The target was a DUF493 domain-containing protein from an unclassified Helicobacter, possibly a single domain of it.

Target sequence: MNDEKKIEYPCVWEYKIFTSDKDYVLKEIANLSSEIKILSSDRQSKNGKYTVIDTSLHVENEEERNSMFTKLRSLKEVHLVI

Starting nanobody binder, numbered sequentially along the chain: DVQLVESGGGLVQPGGSLRLSCAASGRSFSLSDYGWFRQAPGKEREFVVAINWNGRTLDAVSLEGRFTISRDNAKNTVYLQINSLRPEDTAVYYCASMGLYGFGSSNIGDNFQYWGQGTLVTVSS

Here is the predicted structure of the unmutated complex.
């Protein structure tokens, strides 16, 4: 098992979102949370097929971190969240 | 826990096609994201393609669309269709699952928690 050894809360957690429709996903992220910060939305895969949106969120505990992970991966046009 | 068992590997000729299967057991198959990775002799394991819980896919750019992932939630099975096989596709192919959460790593493979034992695909002239 490749696990995180220790994460101390509260912390600022980063999510990487792979999408083929950046503008749609950015709009949906804004609807999900006024607290998520967009660190980068210009990074593309080598062939330009996917955009990687880098985000951050202040989380108080593991439950908040995992809840936002679930919401992000459920968005339409999101292909992977890591 | 999730257990993953790959099958369908074998010896094929260049230009041929092969379908690999990955039988998943354990809870939450329909809620999980899955991926295929491969490791050629003497090389590091590399990402091939992923499919999320709602069926969207992410593929490695170098594969030119020759690799198609799919899932069948009723059968708890993930598939990899490999077309136009080339000798450079010779590798052990691994099925992997992210479970319910990513680990925040920029290396895609480090976010996958569960791994199968692999199935060997050999492409010879």
């Amino acid at each position: 098992m490749n696990d995180e050894k220790k994460i101390e809360y509260p912390c600022v957690w980063e999510y990487k979102i792979f999408t083929s429709d950046k503008d749609y996903v950015l709009k949906e992220i804004a609807n999900l949370s006024s607290e998520i910060k967009i660190l980068s939305s210009d990074r593309q895969s080598k062939n330009g097929k996917y955009t990687v949106i880098d985000t951050s969120l202040h989380v108080e505990n593991e439950e908040e971190r995992n809840s936002m992970f679930t919401k992000l991966r459920s968005l339409k046009e999101v292909h992977l969240v890591i | 826990d999730v257990q993953l068992v790959e099958s369908g590997g074998g010896l094929v000729q260049p230009g041929g096609s092969l379908r690999l299967s990955c039988a998943a057991s354990g809870r939450s198959f329909s809620l999980s994201d899955y991926g295929w990775f491969r490791q050629a002799p003497g090389k590091e394991r590399e990402f091939v393609v992923a499919i999320n819980w709602n069926g969207r896919t992410l593929d490695a750019v170098s594969l030119e669309g020759r690799f198609t992932i799919s899932r069948d939630n009723a059968k708890n099975t993930v598939y990899l269709q490999i077309n136009s096989l080339r000798p450079e596709d010779t590798a052990v192919y691994y099925c992997a699952s992210m479970g319910l959460y990513g680990f925040g790593s920029s290396n895609i493979g480090d976010n996958f928690q569960y791994w199968g034992q692999g199935t060997l695909v050999t492409v010879s002239s």

All structures and outcomes described here were predicted by a model and have not been verified by experiment.

The first variant, Gly102Tyr in the binder's CDR3 loop, was predicted to bind better. Glycine had only grazed the target's Phe69. Tyrosine packed against Trp13, Tyr15, Arg65, Phe69 and Ile82, hydrogen-bonded to Trp13, and made a backbone hydrogen bond to Arg65. Filling this largely aromatic site apparently outweighed some packing lost by the binder's Arg56 and Tyr101. The variant became the running best.

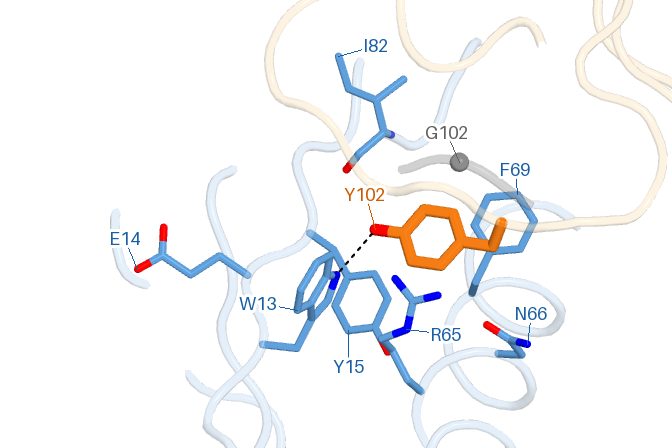
Gly102Tyr near the target's Trp13, Tyr15, Arg65, Phe69 and Ile82, with the old side chain gray, the new one orange and target residues blue. Throughout, dashed lines are the polar contacts of just the one model drawn; the discussion ignores those that don't recur across predictions.

The next change combined Leu58Glu in CDR2 with Tyr101Trp and Ser105Gly in CDR3, and the predicted hold on the target was far looser. The model could not place this binder reliably. Leu58 had rested on the target's Phe18, Tyr50 and Leu80, a hydrophobic patch likely to resist a charge. Tyr101 had hydrogen-bonded to the target's Glu62, while Ser105 had scarcely reached the target. No single mutation could be blamed.

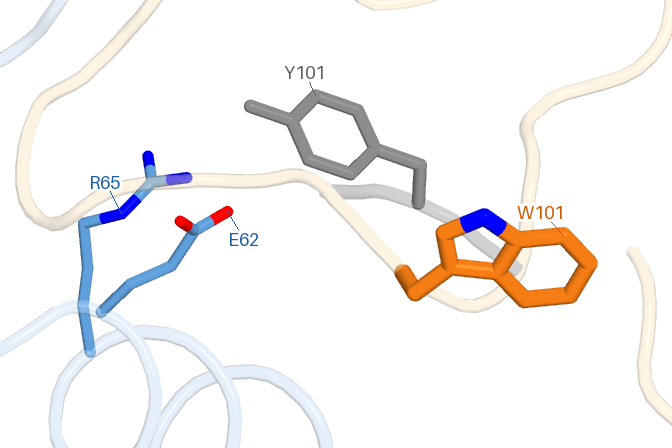
Tyr101Trp, laid onto the earlier pose, near the target's Glu62 and Arg65.

By the model's account, Gly104Val, Asn111Trp and Gln113Val, all in CDR3, would together make binding much weaker. No dependable pose emerged. Gly104 had brushed the target's Trp13, Arg65 and Ile82, Asn111 had packed on Ile82, and Gln113 had made no lasting contact. Added bulk at 104 or 111 may have crowded the interface.

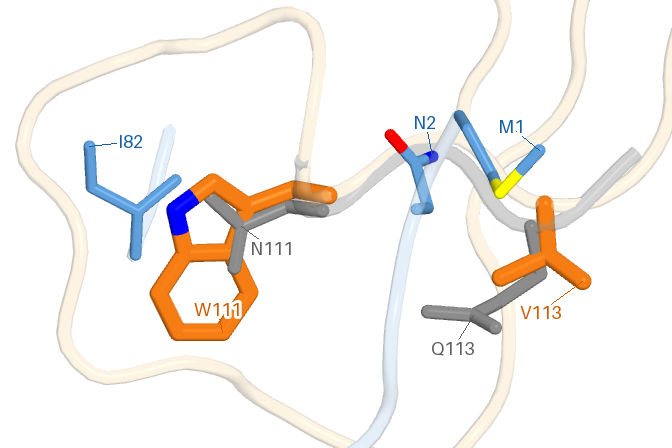
Asn111Trp and Gln113Val with the target's Met1, Asn2 and Ile82.

The variant with Ser32Ala in CDR1, Leu58Gln and Asp59Gly was predicted to bind far worse, and its placement was uncertain. Ser32 had had little to lose, but glutamine put a polar group where Leu58 had met the hydrophobic patch. Glycine removed the carboxylate of Asp59, which had formed a salt bridge with the target's Lys49 and a hydrogen bond with Tyr50. Either loss could have mattered.

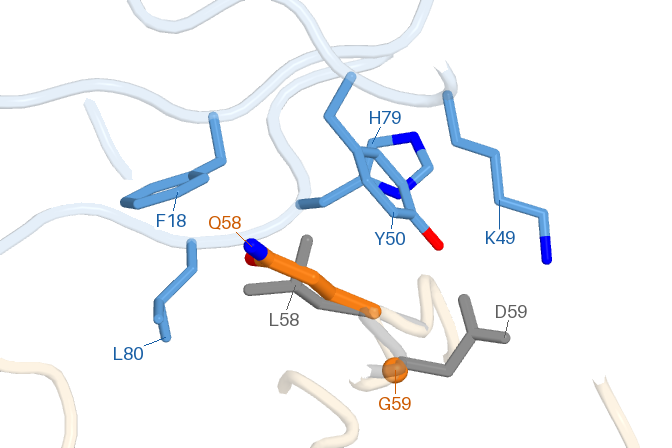
Leu58Gln and Asp59Gly, laid onto the earlier pose, near the target's Phe18, Lys49, Tyr50 and Leu80.

With Trp53Ser, Met98Asn and Tyr102Gly, the modelled hold was looser. In CDR2, Trp53 had packed on the target's Arg73 and Ser74 and hydrogen-bonded to the Arg73 backbone, whereas serine merely skimmed Arg73. Gly102 kept only its backbone bond to the target's Arg65, and position 98 touched lightly either way. A few contacts appeared elsewhere, but they evidently did not make up for two missing aromatic side chains.

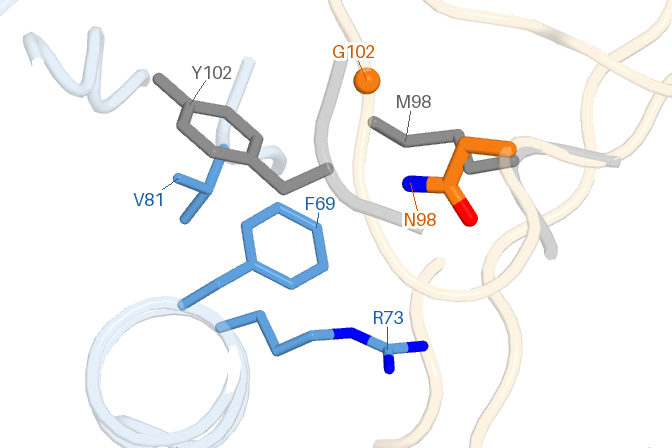
Tyr102Gly and Met98Asn near the target's Phe69, Arg73 and Val81, with the old binder laid onto the new pose.

On prediction, Arg56Lys, Asp59Glu and Tyr102Leu would leave binding about the same. In CDR2, Lys56 preserved the salt bridge to the target's Glu77, while Glu59 lost the one to Lys49. Leu102 gave up tyrosine's hydrogen bonds but still packed on the target's Trp13, Tyr15, Phe69 and Ile82, suggesting that hydrophobic filling supplied much of this position's value. The running best was unchanged.

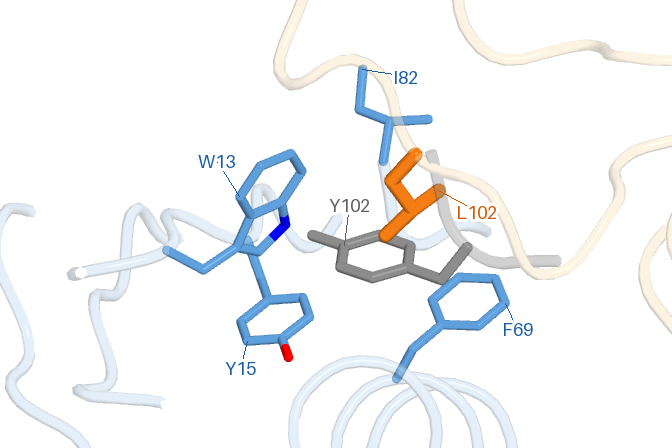
Tyr102Leu among the target's Trp13, Tyr15, Phe69 and Ile82, with the old binder laid onto the new pose.

The Asn52Lys, Asp59Asn and Ser106Thr variant was expected to bind far worse, and the model found no convincing pose. Asn52, in CDR2, had hydrogen-bonded to the backbone of the target's Val78 and His79, a close fit that a long lysine might not reproduce. Asn59 lacked the charge to pair with the target's Lys49, and Ser106 had been peripheral. Their separate effects remained unknown.

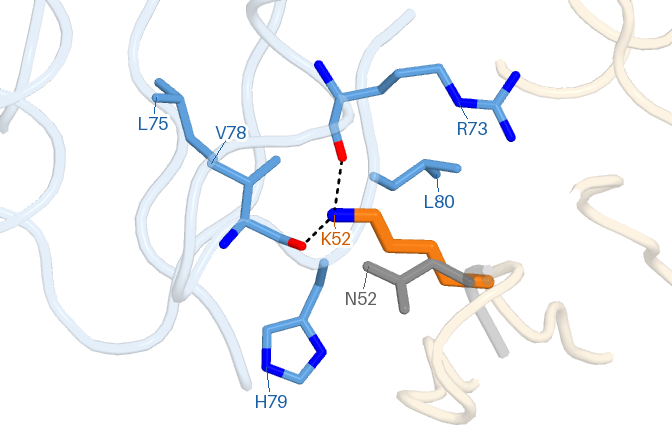
Asn52Lys near the target's Arg73, Val78, His79 and Leu80.

The lone change Phe103Arg, in CDR3, left the predicted hold neither tighter nor looser. Both residues bonded to the target's Arg65 through their backbone, which probably explained why so different a side chain was tolerated. It was not retained.

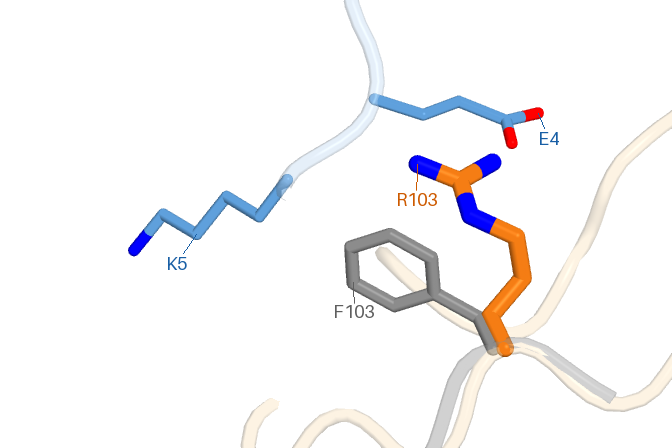
Phe103Arg near the target's Glu4 and Lys5.

According to the model, Asn52His, Thr57Val and Ile108Leu would make binding weaker. Histidine traded the bonds to the target's Val78 and His79 backbone for one to the Arg73 backbone, and packed on Arg73 and His79. Val57 kept its backbone bonds to the target's Tyr50 and His79, and Leu108 settled against Leu80. Since other contacts were also gained, the cause was unclear, though the displaced bonds at 52 were a candidate.

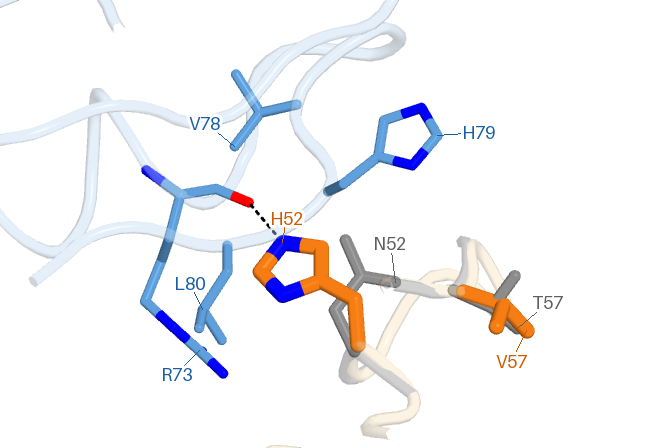
Asn52His and Thr57Val near the target's Arg73, Val78, His79 and Leu80.

The Ser106Asp variant was predicted to bind about as well as the running best, which stayed in place. Serine had hardly reached the target's Lys16, whereas aspartate packed against it and formed a salt bridge. However, the binder's Asp59 lost a hydrogen bond to the target's Tyr50, and the new ion pair may have barely repaid the cost of shedding water.

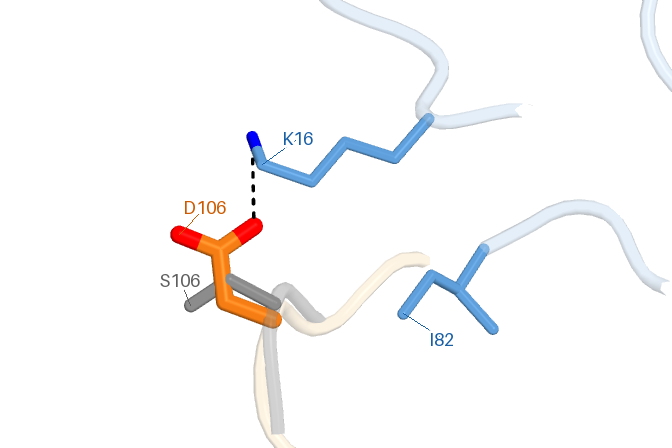
Ser106Asp near the target's Lys16 and Ile82.

Under Thr57Ser, Asp59Glu and Tyr102Phe, the computed hold was looser. Ser57 kept both backbone bonds, and Glu59 kept the salt bridge to the target's Lys49 but lost its backbone bond to Tyr50. Phe102 retained most of the packing without the hydrogen bond to the target's Trp13. That bond alone was an unconvincing explanation, because the earlier leucine variant had also lacked it and held level.

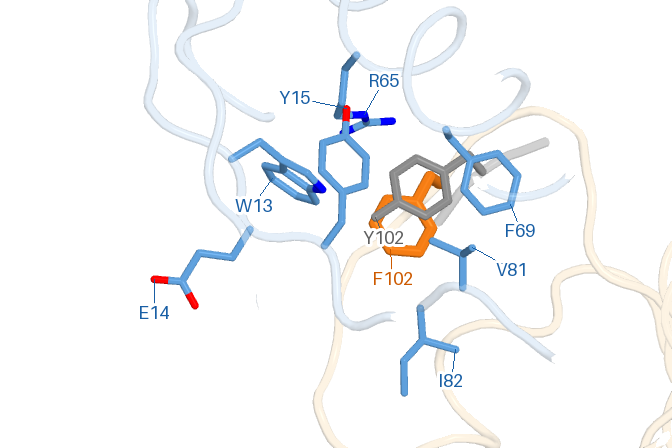
Tyr102Phe among the target's Trp13, Tyr15, Arg65, Phe69 and Ile82.

In the prediction, Phe103Asn would make binding weaker. In place of the backbone bond to the target's Arg65, asparagine hydrogen-bonded to the backbone of Val12 and Glu14 and packed on Trp13. The pose shifted, and the binder's Tyr102 lost both its packing and its bond with Trp13. The new contacts seemed to come at the expense of a more valuable neighbor.

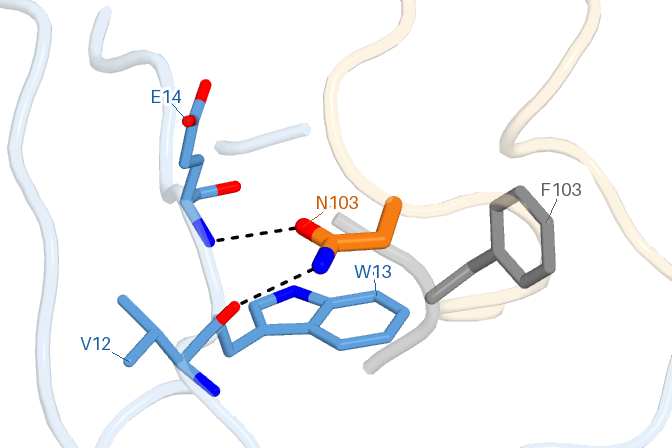
Phe103Asn beside the target's Val12, Trp13 and Glu14, with the old binder laid onto the new pose.

The Asn111Met variant was predicted to bind worse. Methionine kept asparagine's packing on the target's Ile82 and also reached Phe69, so the contacts did not account for the decline.

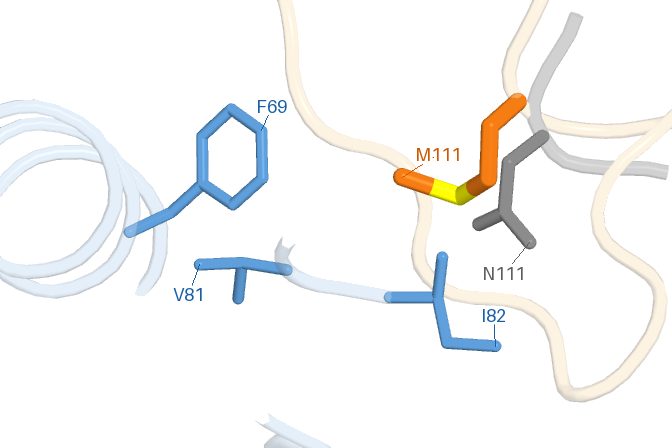
Asn111Met near the target's Phe69, Val81 and Ile82.

Three changes in CDR2, Trp53Phe, Asn54Arg and Leu58Phe, gave a tighter predicted hold. Phe53 lost tryptophan's hydrogen bond but still packed on the target's Arg73 and Ser74. Where Asn54 had made no persistent contact, arginine bonded to the target's Ser74 backbone and lay against Lys76. Phe58 met the same Phe18, Tyr50 and Leu80 as leucine, perhaps covering them more fully. The binder lost one bond from Asp59 and the packing of Asn111. The gain could not be divided among the mutations, and all three entered the running best.

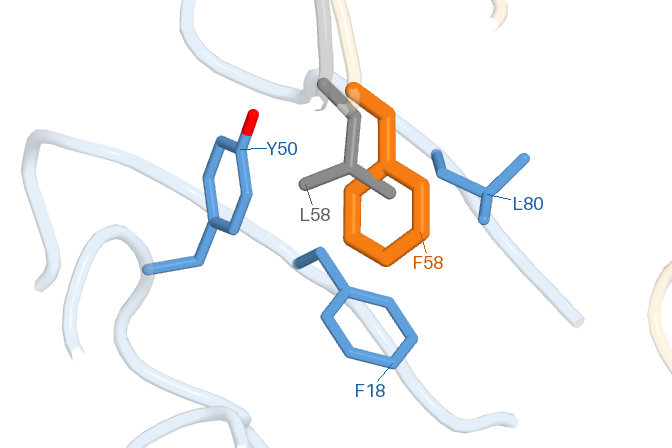
Leu58Phe against the target's Phe18, Tyr50 and Leu80.

As modelled, Asp33Ser, Asp59Asn and Tyr102Leu would make binding far weaker. In CDR1, Ser33 lost the salt bridge to the target's Arg73, and Asn59 replaced the one to Lys49 with a hydrogen bond. Leu102 no longer engaged the target's Trp13 or Arg65, and the binder's Arg56 and Tyr101 also lost contacts. Since leucine had been tolerated in another combination, removing two acids was a plausible cause.

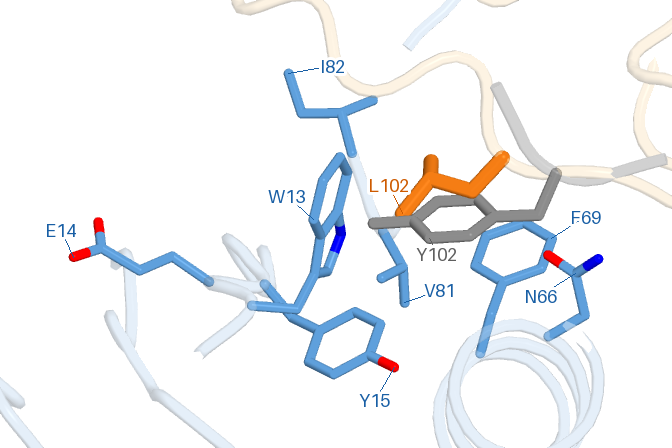
Tyr102Leu near the target's Trp13, Tyr15, Phe69 and Ile82.

The Phe103Tyr variant was predicted to bind about the same. Phenylalanine had packed on the target's Glu4 in the running best, whereas tyrosine only brushed Trp13 and Arg65. Neither arrangement appeared to contribute much, and Phe103 was kept.

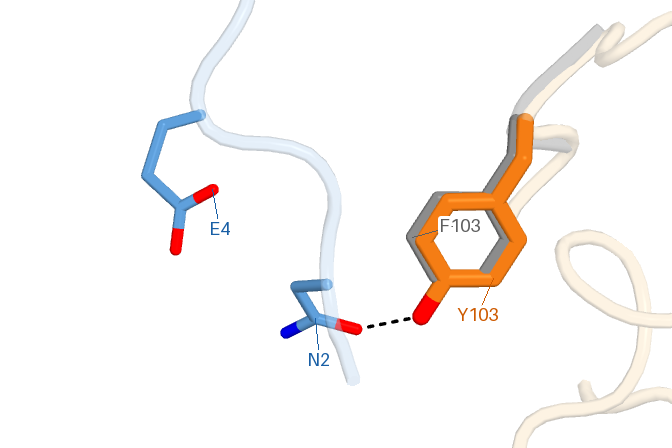
Phe103Tyr near the target's Asn2 and Glu4.

The best design overall carried Trp53Phe, Asn54Arg, Leu58Phe and Gly102Tyr. It was predicted to bind far better than the starting nanobody, with a confidently modelled interface.

Final sequence: DVQLVESGGGLVQPGGSLRLSCAASGRSFSLSDYGWFRQAPGKEREFVVAINFRGRTFDAVSLEGRFTISRDNAKNTVYLQINSLRPEDTAVYYCASMGLYYFGSSNIGDNFQYWGQGTLVTVSS

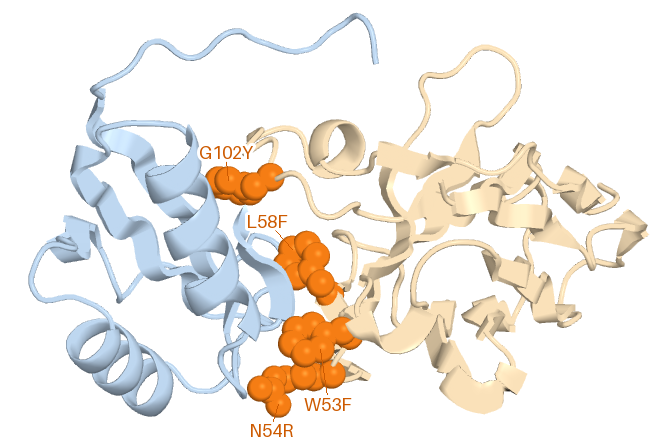
The final complex, with the target pale blue, the binder pale orange and the side chains that differ from the start as orange spheres.

The predictions favored a binder that covered two hydrophobic sites. Position 102 called for a large side chain, with tyrosine the best supported, against the target's Trp13, Tyr15 and Phe69. Position 58 suited phenylalanine or leucine on the target's Phe18, Tyr50 and Leu80. Around these, the favored binder had an aromatic residue at 53 and arginine at 54 near the target's Ser74, and Asn52 bonded to the target's backbone at Val78. Its charges were complementary, with Asp33, Asp59 and Arg56 facing the target's Arg73, Lys49 and Glu77, respectively.

The predictions argued against polar residues at 58, larger ones at 52 and neutralizing the acids at 33 and 59, although these were only tried alongside other mutations. Asparagine at 103 and methionine at 111 were each disfavored alone, despite making new contacts.